# Fitting a minibinder to a helical face with charged borders

How does a small protein cover exposed hydrophobic side chains when charged ones lie all around them? Burying a nonpolar surface is favorable, but taking water from a charge is costly unless a partner replaces it. That is the problem facing a 75-residue minibinder on this protein target, listed as "DNA, complete genome".

Target sequence: MNWLKGTAAAVGLMVSCVAVADSAAQVELMDNLHQRMLDALQASSVDQVTEVFGDLDRYRPGIRSSANETCFKAYEALGWVLSDLVVQADMEDPLPELKGHQKDYEQKRLACKAGA

Starting binder: MTKEEIEKEIREVLKKLHAYEAEALRFSAFVVGILKGDAEWWEKALEDSDLPPEEYEEAKSDVLRLKELLEMLKQ

Predicted complex (target, then binder):
């Protein structure tokens, strides 16, 4: 707990780390949104699903305005995964598009994380 | 329509909606409109989108069809 707080503060002071910290923050944000959607669907909560999409839309301008196109492409791919998950929750048969979008998102997320 | 036919058409409509992907980040509008049944909310989101005007009516029709198909699955 305390040592993690100190580490984050130290990283925030370096100019060359701004792009890395931005990418790391963006990956953390994407992971948070993804997990919140899984939790919302497990709870069958329309309000929680709506909140995740509201935040996805709210954070987009900040991510788009960053110079990191790789991370923005991952963010767009996340949006399709989240939408497919909601549709899949109502279907018996697997939605093949979900698997394709999940693979695409994971590849782009890893590129964002690595190329920060 | 059978459940299998409905789900097949859902897949086709999703492919169309995915094709509108450029610049349009109205995922929240799609899903909120479908889940809440609030057609007015998602219409406003489409109006605020970056979609070319000539694609607007087709996109609106595709969203309405997806909603209809999902409602049919719940019957």
């Amino acid at each position: 707990m305390n040592w993690l707080k100190g580490t984050a503060a130290a990283v925030g002071l370096m100019v060359s780390c701004v792009a890395v910290a931005d990418s790391a923050a963006q990956v953390e944000l994407m992971d948070n949104l993804h997990q919140r959607m899984l939790d919302a669907l497990q709870a069958s909560s329309v309000d929680q699903v709506t909140e995740v999409f509201g935040d996805l839309d709210r954070y987009r301008p900040g991510i788009r305005s960053s110079a990191n196109e790789t991370c923005f492409k991952a963010y767009e791919a996340l949006g399709w995964v989240l939408s497919d998950l909601v549709v899949q929750a109502d279907m018996e048969d697997p939605l093949p598009e979900l698997k394709g979008h999940q693979k695409d998102y994971e590849q782009k997320r890893l590129a964002c994380k690595a190329g920060a | 329509m059978t459940k299998e036919e409905i789900e097949k058409e859902i897949r086709e409509v999703l492919k169309k909606l995915h094709a509108y992907e450029a610049e349009a980040l109205r995922f929240s509008a799609f899903v909120v409109g479908i889940l809440k049944g609030d057609a007015e909310w998602w219409e406003k989101a489409l109006e605020d989108s970056d979609l070319p005007p000539e694609e607007y009516e087709e996109a609106k029709s595709d969203v309405l069809r997806l909603k209809e198909l999902l409602e049919m699955l719940k019957q």

All structures and outcomes here are computational predictions, presumably reasonable guesses but not measured results. Every swap is in the binder, and each mutant is built from and compared with the running best, initially the starting binder.

## The target's acidic loop and nearby helices

What does E7->N do? It is expected to hurt badly. Binder E7, in helix 1, rests against target M91 and hydrogen-bonds to the backbone of target E92 and D93, despite D93's like charge. Asparagine removes that repulsion but may be too short to reach the loop. The mutant cannot be placed reliably, so this remains an inference.

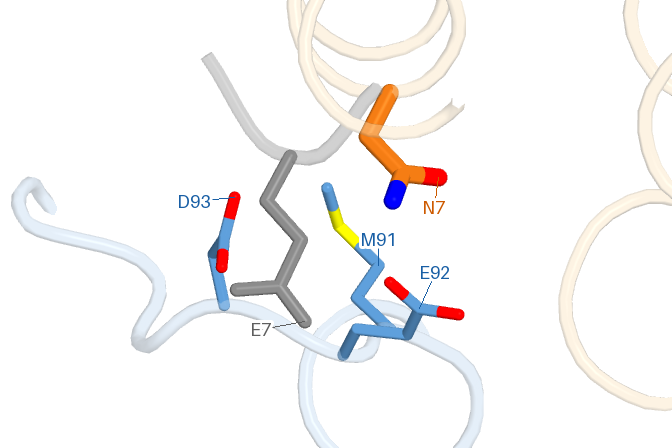
Binder swap E7->N, with the old side chain gray, the new one orange, and target M91, E92 and D93 blue. Here and below, any dashes link polar atoms that lie close in one sampled model; some don't hold up in repeat predictions, and the text doesn't count them.

How does E7->D/S28->D fare? It is far inferior by the score, with no dependable pose. Binder position 7 keeps its charge but loses reach, while binder S28, which touches target F53, becomes an acid beside an aromatic ring. Either swap could be responsible.

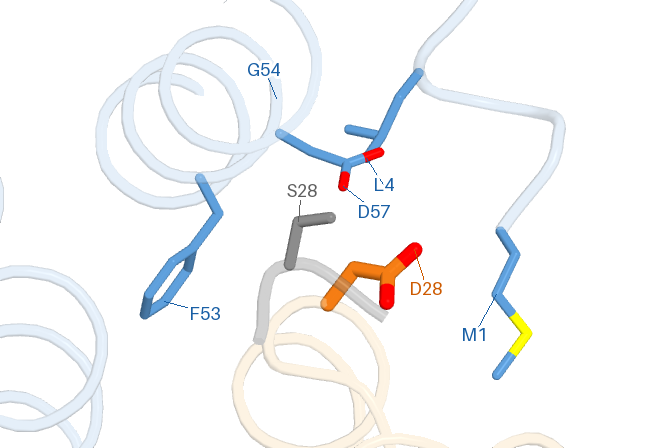
S28->D with target F53, G54 and D57.

Does K15->Y matter? It is predicted to be harmful. Binder K15 has no lasting contact with the target and the mutant's placement is uncertain, so the contacts do not explain the loss.

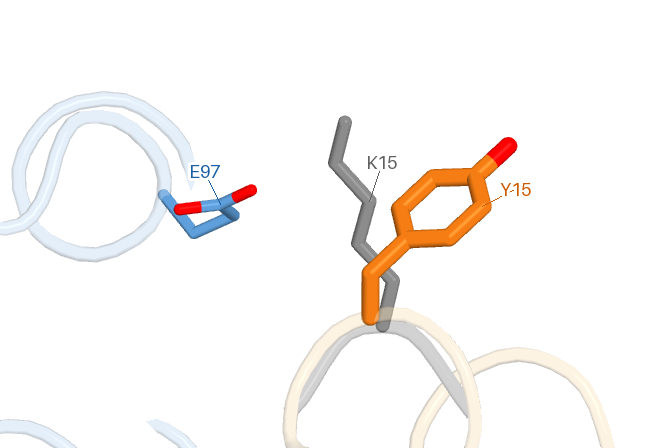
K15->Y with target E97.

What about V31->I/L73->H? This pair is expected to hurt greatly, and no trustworthy complex emerges. Binder V31, in helix 2, sits among target F53, S83 and V86, where an extra carbon might crowd. Binder L73, in helix 4, meets target M91, which may suit a polar ring less well.

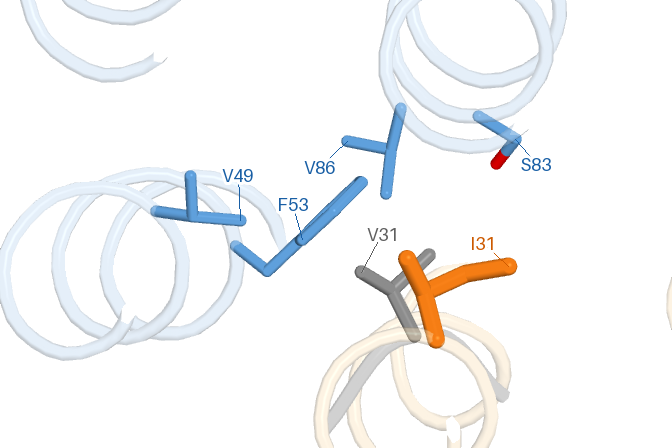
V31->I with target V49, F53, S83 and V86.

## Along binder helix 2

What follows from E23->N/S28->T? The pair is predicted to be harmless but no gain, so it is not kept. Binder E23, in the loop before helix 2, gives up salt bridges to target R60 and R64, and asparagine only grazes the surface. Binder T28 still touches target F53, and binder L25 gains target D57. The bridges may be dispensable, or their loss may be offset.

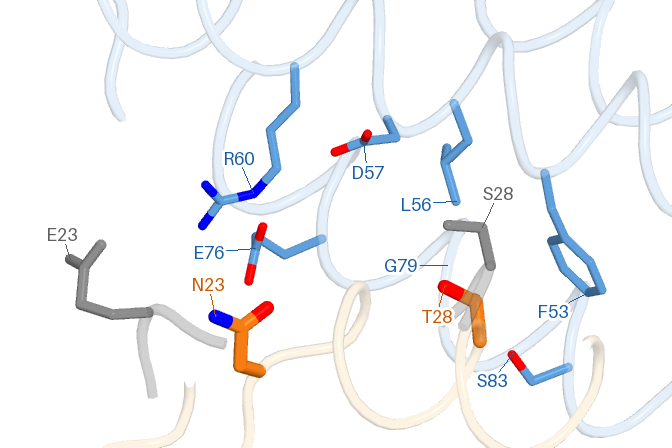
S28->T and E23->N with target F53, D57, R60 and E76.

How does I10->Y/F27->L compare? By the score it is greatly inferior. Binder I10 lies against target M91, and binder F27 against target W80. Tyrosine may be too bulky for the first spot, or leucine a poorer partner for tryptophan, but there is no reliable pose to check.

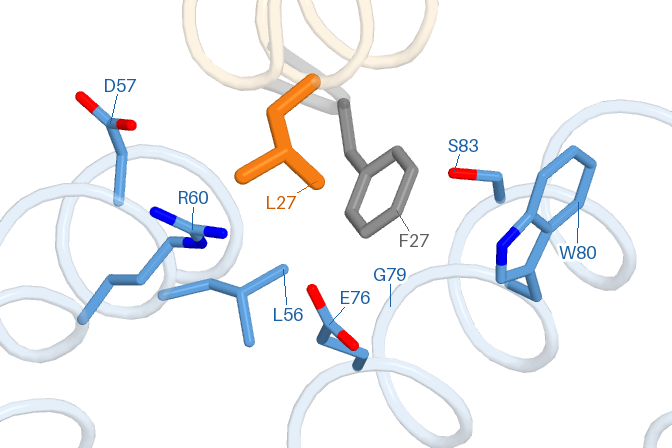
F27->L with target E76, G79, W80 and S83.

And E23->F/L25->Y? These swaps are predicted to be very harmful, leaving the binder's position unresolved. Binder E23 and L25 both meet target R60. Two large rings might overcrowd that corner while removing its salt bridges.

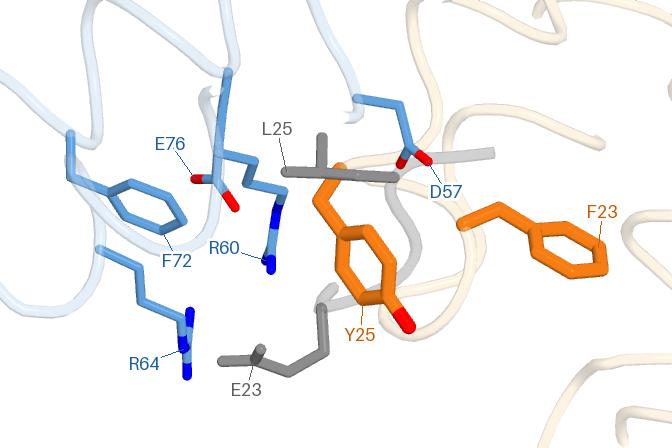
L25->Y and E23->F, laid onto the earlier design's pose, with target R60, R64 and E76.

What does K36->L bring? It is expected to help, and this mutant becomes the running best. Binder K36 leans on target T50, whereas leucine reaches target V46 and V49, probably a better match for a nonpolar side chain. Nearby contacts rearrange: binder S28 trades target F53 for W80, binder V32 gains target S83 and V86, and binder V31 and L35 ease off V86.

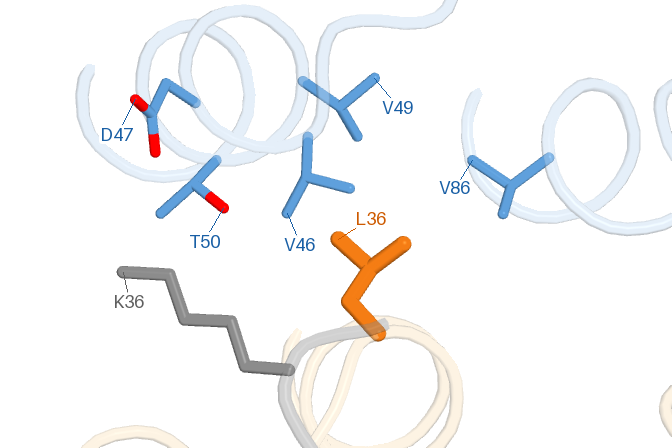
K36->L with target V46, V49 and T50.

What happens with E23->R/A24->H? The mutant is inferior by the score. Binder H24 settles against target W80, which alanine hardly reaches, but binder R23 puts a positive charge beside target R60 in place of a salt bridge. That repulsion is a plausible cause, though it is not tested alone.

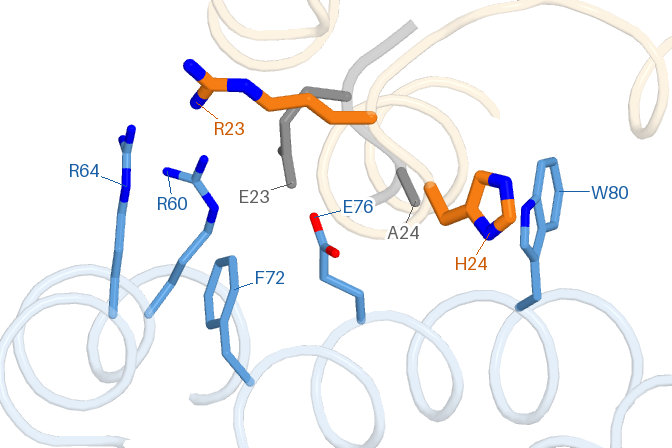
E23->R and A24->H with target R60, R64, E76 and W80.

## Around target V87 and W80

Where does E7->K/L14->I lead? It is expected to hurt severely, and yields no credible pose. In the running best, binder E7 meets the target loop from M91 to D93, and binder L14 touches target V87 and L95. One swap reverses a charge and the other moves a branch toward the backbone; their effects cannot be separated here.

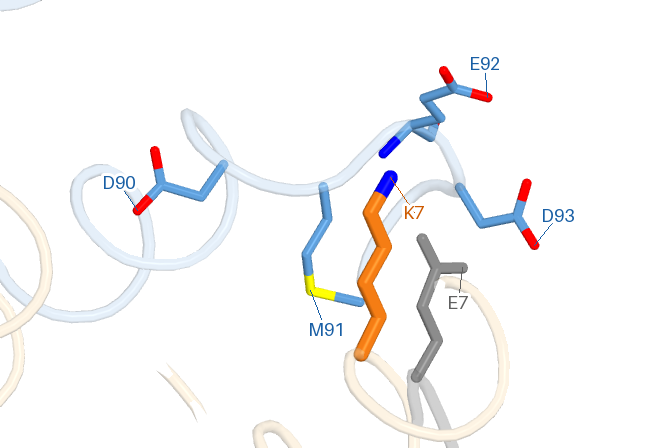
E7->K, laid onto the earlier design's pose, with target D90, M91, E92 and D93.

Does L35->A/L66->M make a difference? It is predicted to be harmful. Both binder leucines only brush target V87; afterward, A35 skims target V49 and V86, and M66 has no stable partner. The binder shifts, its L14 losing packing with target V87 and its R11 with target E97. One or both leucines may therefore support the fit indirectly.

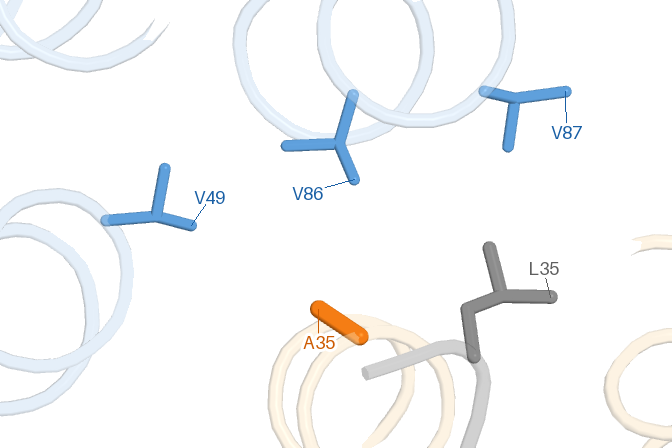
L35->A with target V49, V86 and V87.

What comes of H18->K/L25->Q? The result is far inferior by the score. Binder H18 lies against target W80 and H101 and hydrogen-bonds to target D84, while lysine makes only glancing contact. Binder L25 nestles among target L56, R60, Y75 and E76, while glutamine makes just a backbone hydrogen bond with R60. The pose moves, and lost packing at either site could explain the drop.

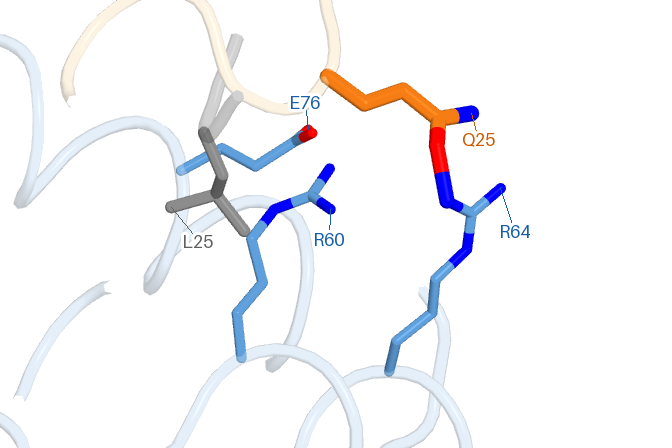
L25->Q, with the old binder laid onto the new pose, beside target R60, R64 and E76.

How does L14->F turn out? It is predicted to be very harmful. The ring keeps leucine's contacts with target V87 and L95 and adds W80 and D84, so more contact is not necessarily better. It may crowd the site or shield target D84 from water.

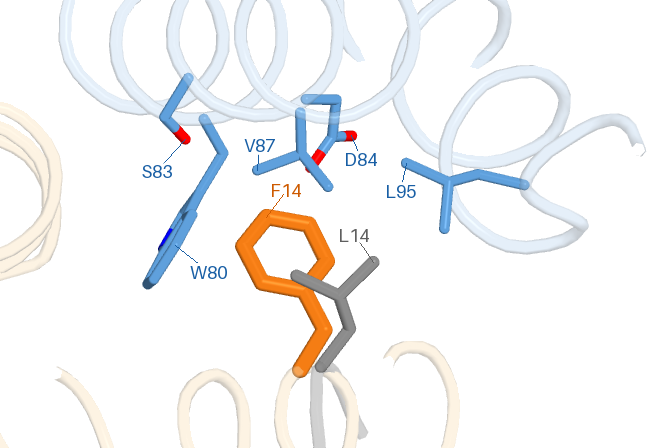
L14->F with target W80, D84, V87 and L95.

What is the effect of H18->R/L25->V? This mutant is superior by the score, and both swaps join the running best. Binder R18 stays against target W80 and H101, forms a salt bridge with target D84 and hydrogen-bonds to H101. Valine keeps leucine's partners with less bulk, and binder A24 now meets target E76. Charge pairing, a closer fit or both may contribute.

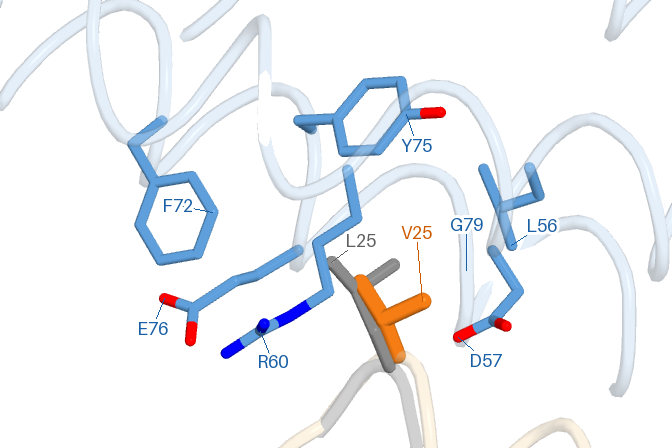
L25->V with target L56, R60, Y75 and E76.

What does R18->N change? It is predicted to be harmless, with no advantage, so R18 stays. Asparagine loses the bridge to target D84 and scarcely reaches target W80 and H101, while a few contacts shift elsewhere. Arginine's interactions thus seem inessential, which hints, without proof, that binder V25 matters in the preceding gain.

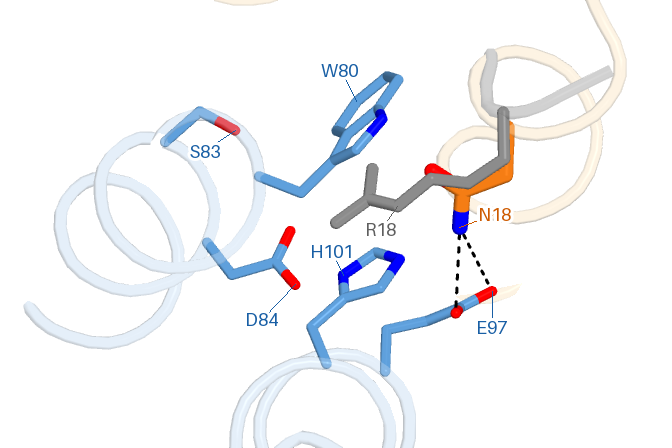
R18->N with target W80, D84 and H101.

## The acidic borders and the aromatic center

How does E7->K/R26->H do? The pair is predicted to be helpful and is carried forward. Binder K7 turns a repulsion with target D93 into a salt bridge and touches target L95, although binder K3 loses its bridges to that loop. Binder H26 replaces arginine's salt bridge to target D57 with a hydrogen bond, and rests on target R60 without the former like charge.

Relieving either repulsion could account for the gain. Since E7->K also appears in the poor mutant with L14->I, suspicion there falls on the isoleucine, though the two backgrounds differ too.

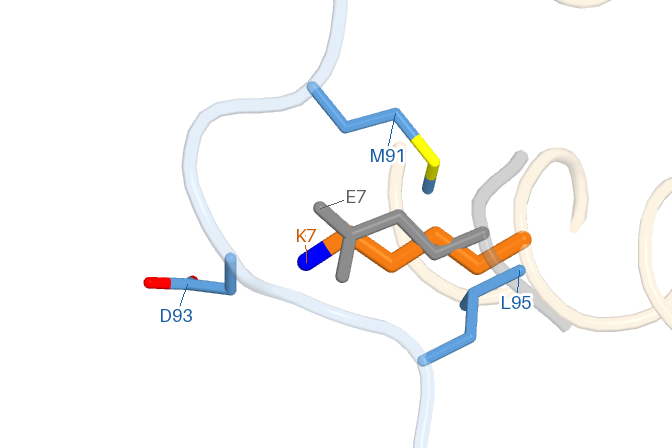
E7->K with target M91, D93 and L95.

What about K44->Y/A45->I? These swaps are expected to hurt a great deal. Neither position in binder helix 3 holds a target contact before or after, so the interface offers no explanation. The added bulk might disturb the binder's own fold.

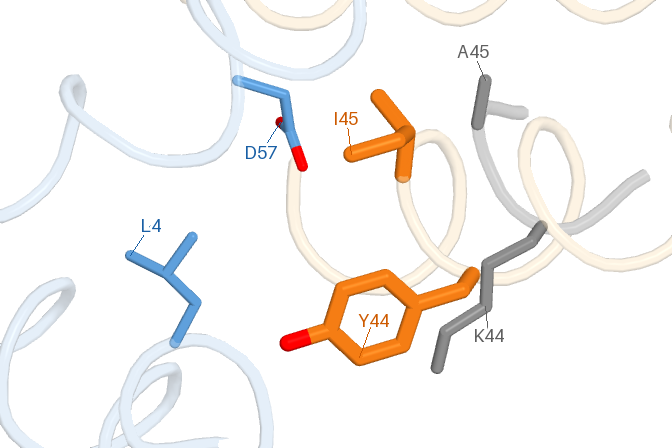
K44->Y and A45->I with target L4 and D57.

How does F27->I/P53->E compare? By the score, it is much inferior. Binder I27 still touches target W80, and binder position 53 stays out of steady contact, but binder R11 loses packing with target L95, and E23 with target R60. Isoleucine may be a poor substitute for a flat ring, or removing proline may alter helix 4.

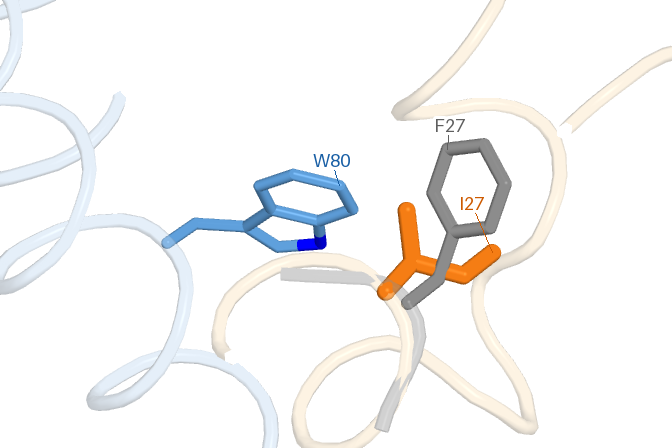
F27->I with target W80.

## The interface as a whole

The overall best carries E7->K/H18->R/L25->V/R26->H/K36->L and is far superior to the start by the score.

Its sequence: MTKEEIKKEIREVLKKLRAYEAEAVHFSAFVVGILLGDAEWWEKALEDSDLPPEEYEEAKSDVLRLKELLEMLKQ

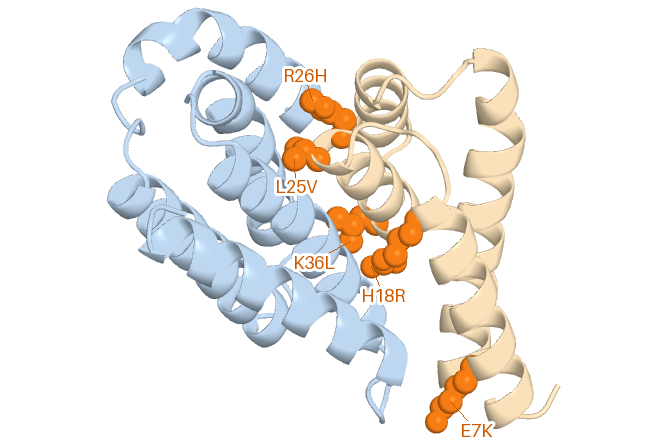
The whole final complex, with the target pale blue, the binder pale orange, and side chains that differ from the start as orange spheres.

The predictions favor well-fitted nonpolar side chains along binder helix 2: V25 beside target L56 and Y75, F27 on target W80, V32 against target F53 and V86, and L36 on target V46 and V49. Only the gain from L36 is shown by a single swap. Binder L14, L70 and L73 extend this cover over target V87 and M91.

At the borders, the favored design pairs binder K7, R11, E23 and K74 with target D93, E97, R60 and D90, respectively. Binder H26 offers a hydrogen bond where target D57 and R60 bring opposite charges together, and binder position 18 accepts arginine or asparagine.

The predictions argue most directly against binder N7, F14 and Y15. Less certainly, because the swaps come in pairs, they disfavor a positive charge at binder position 23, a polar or aromatic side chain at 25, losing the ring at 27, and added bulk at 44 and 45.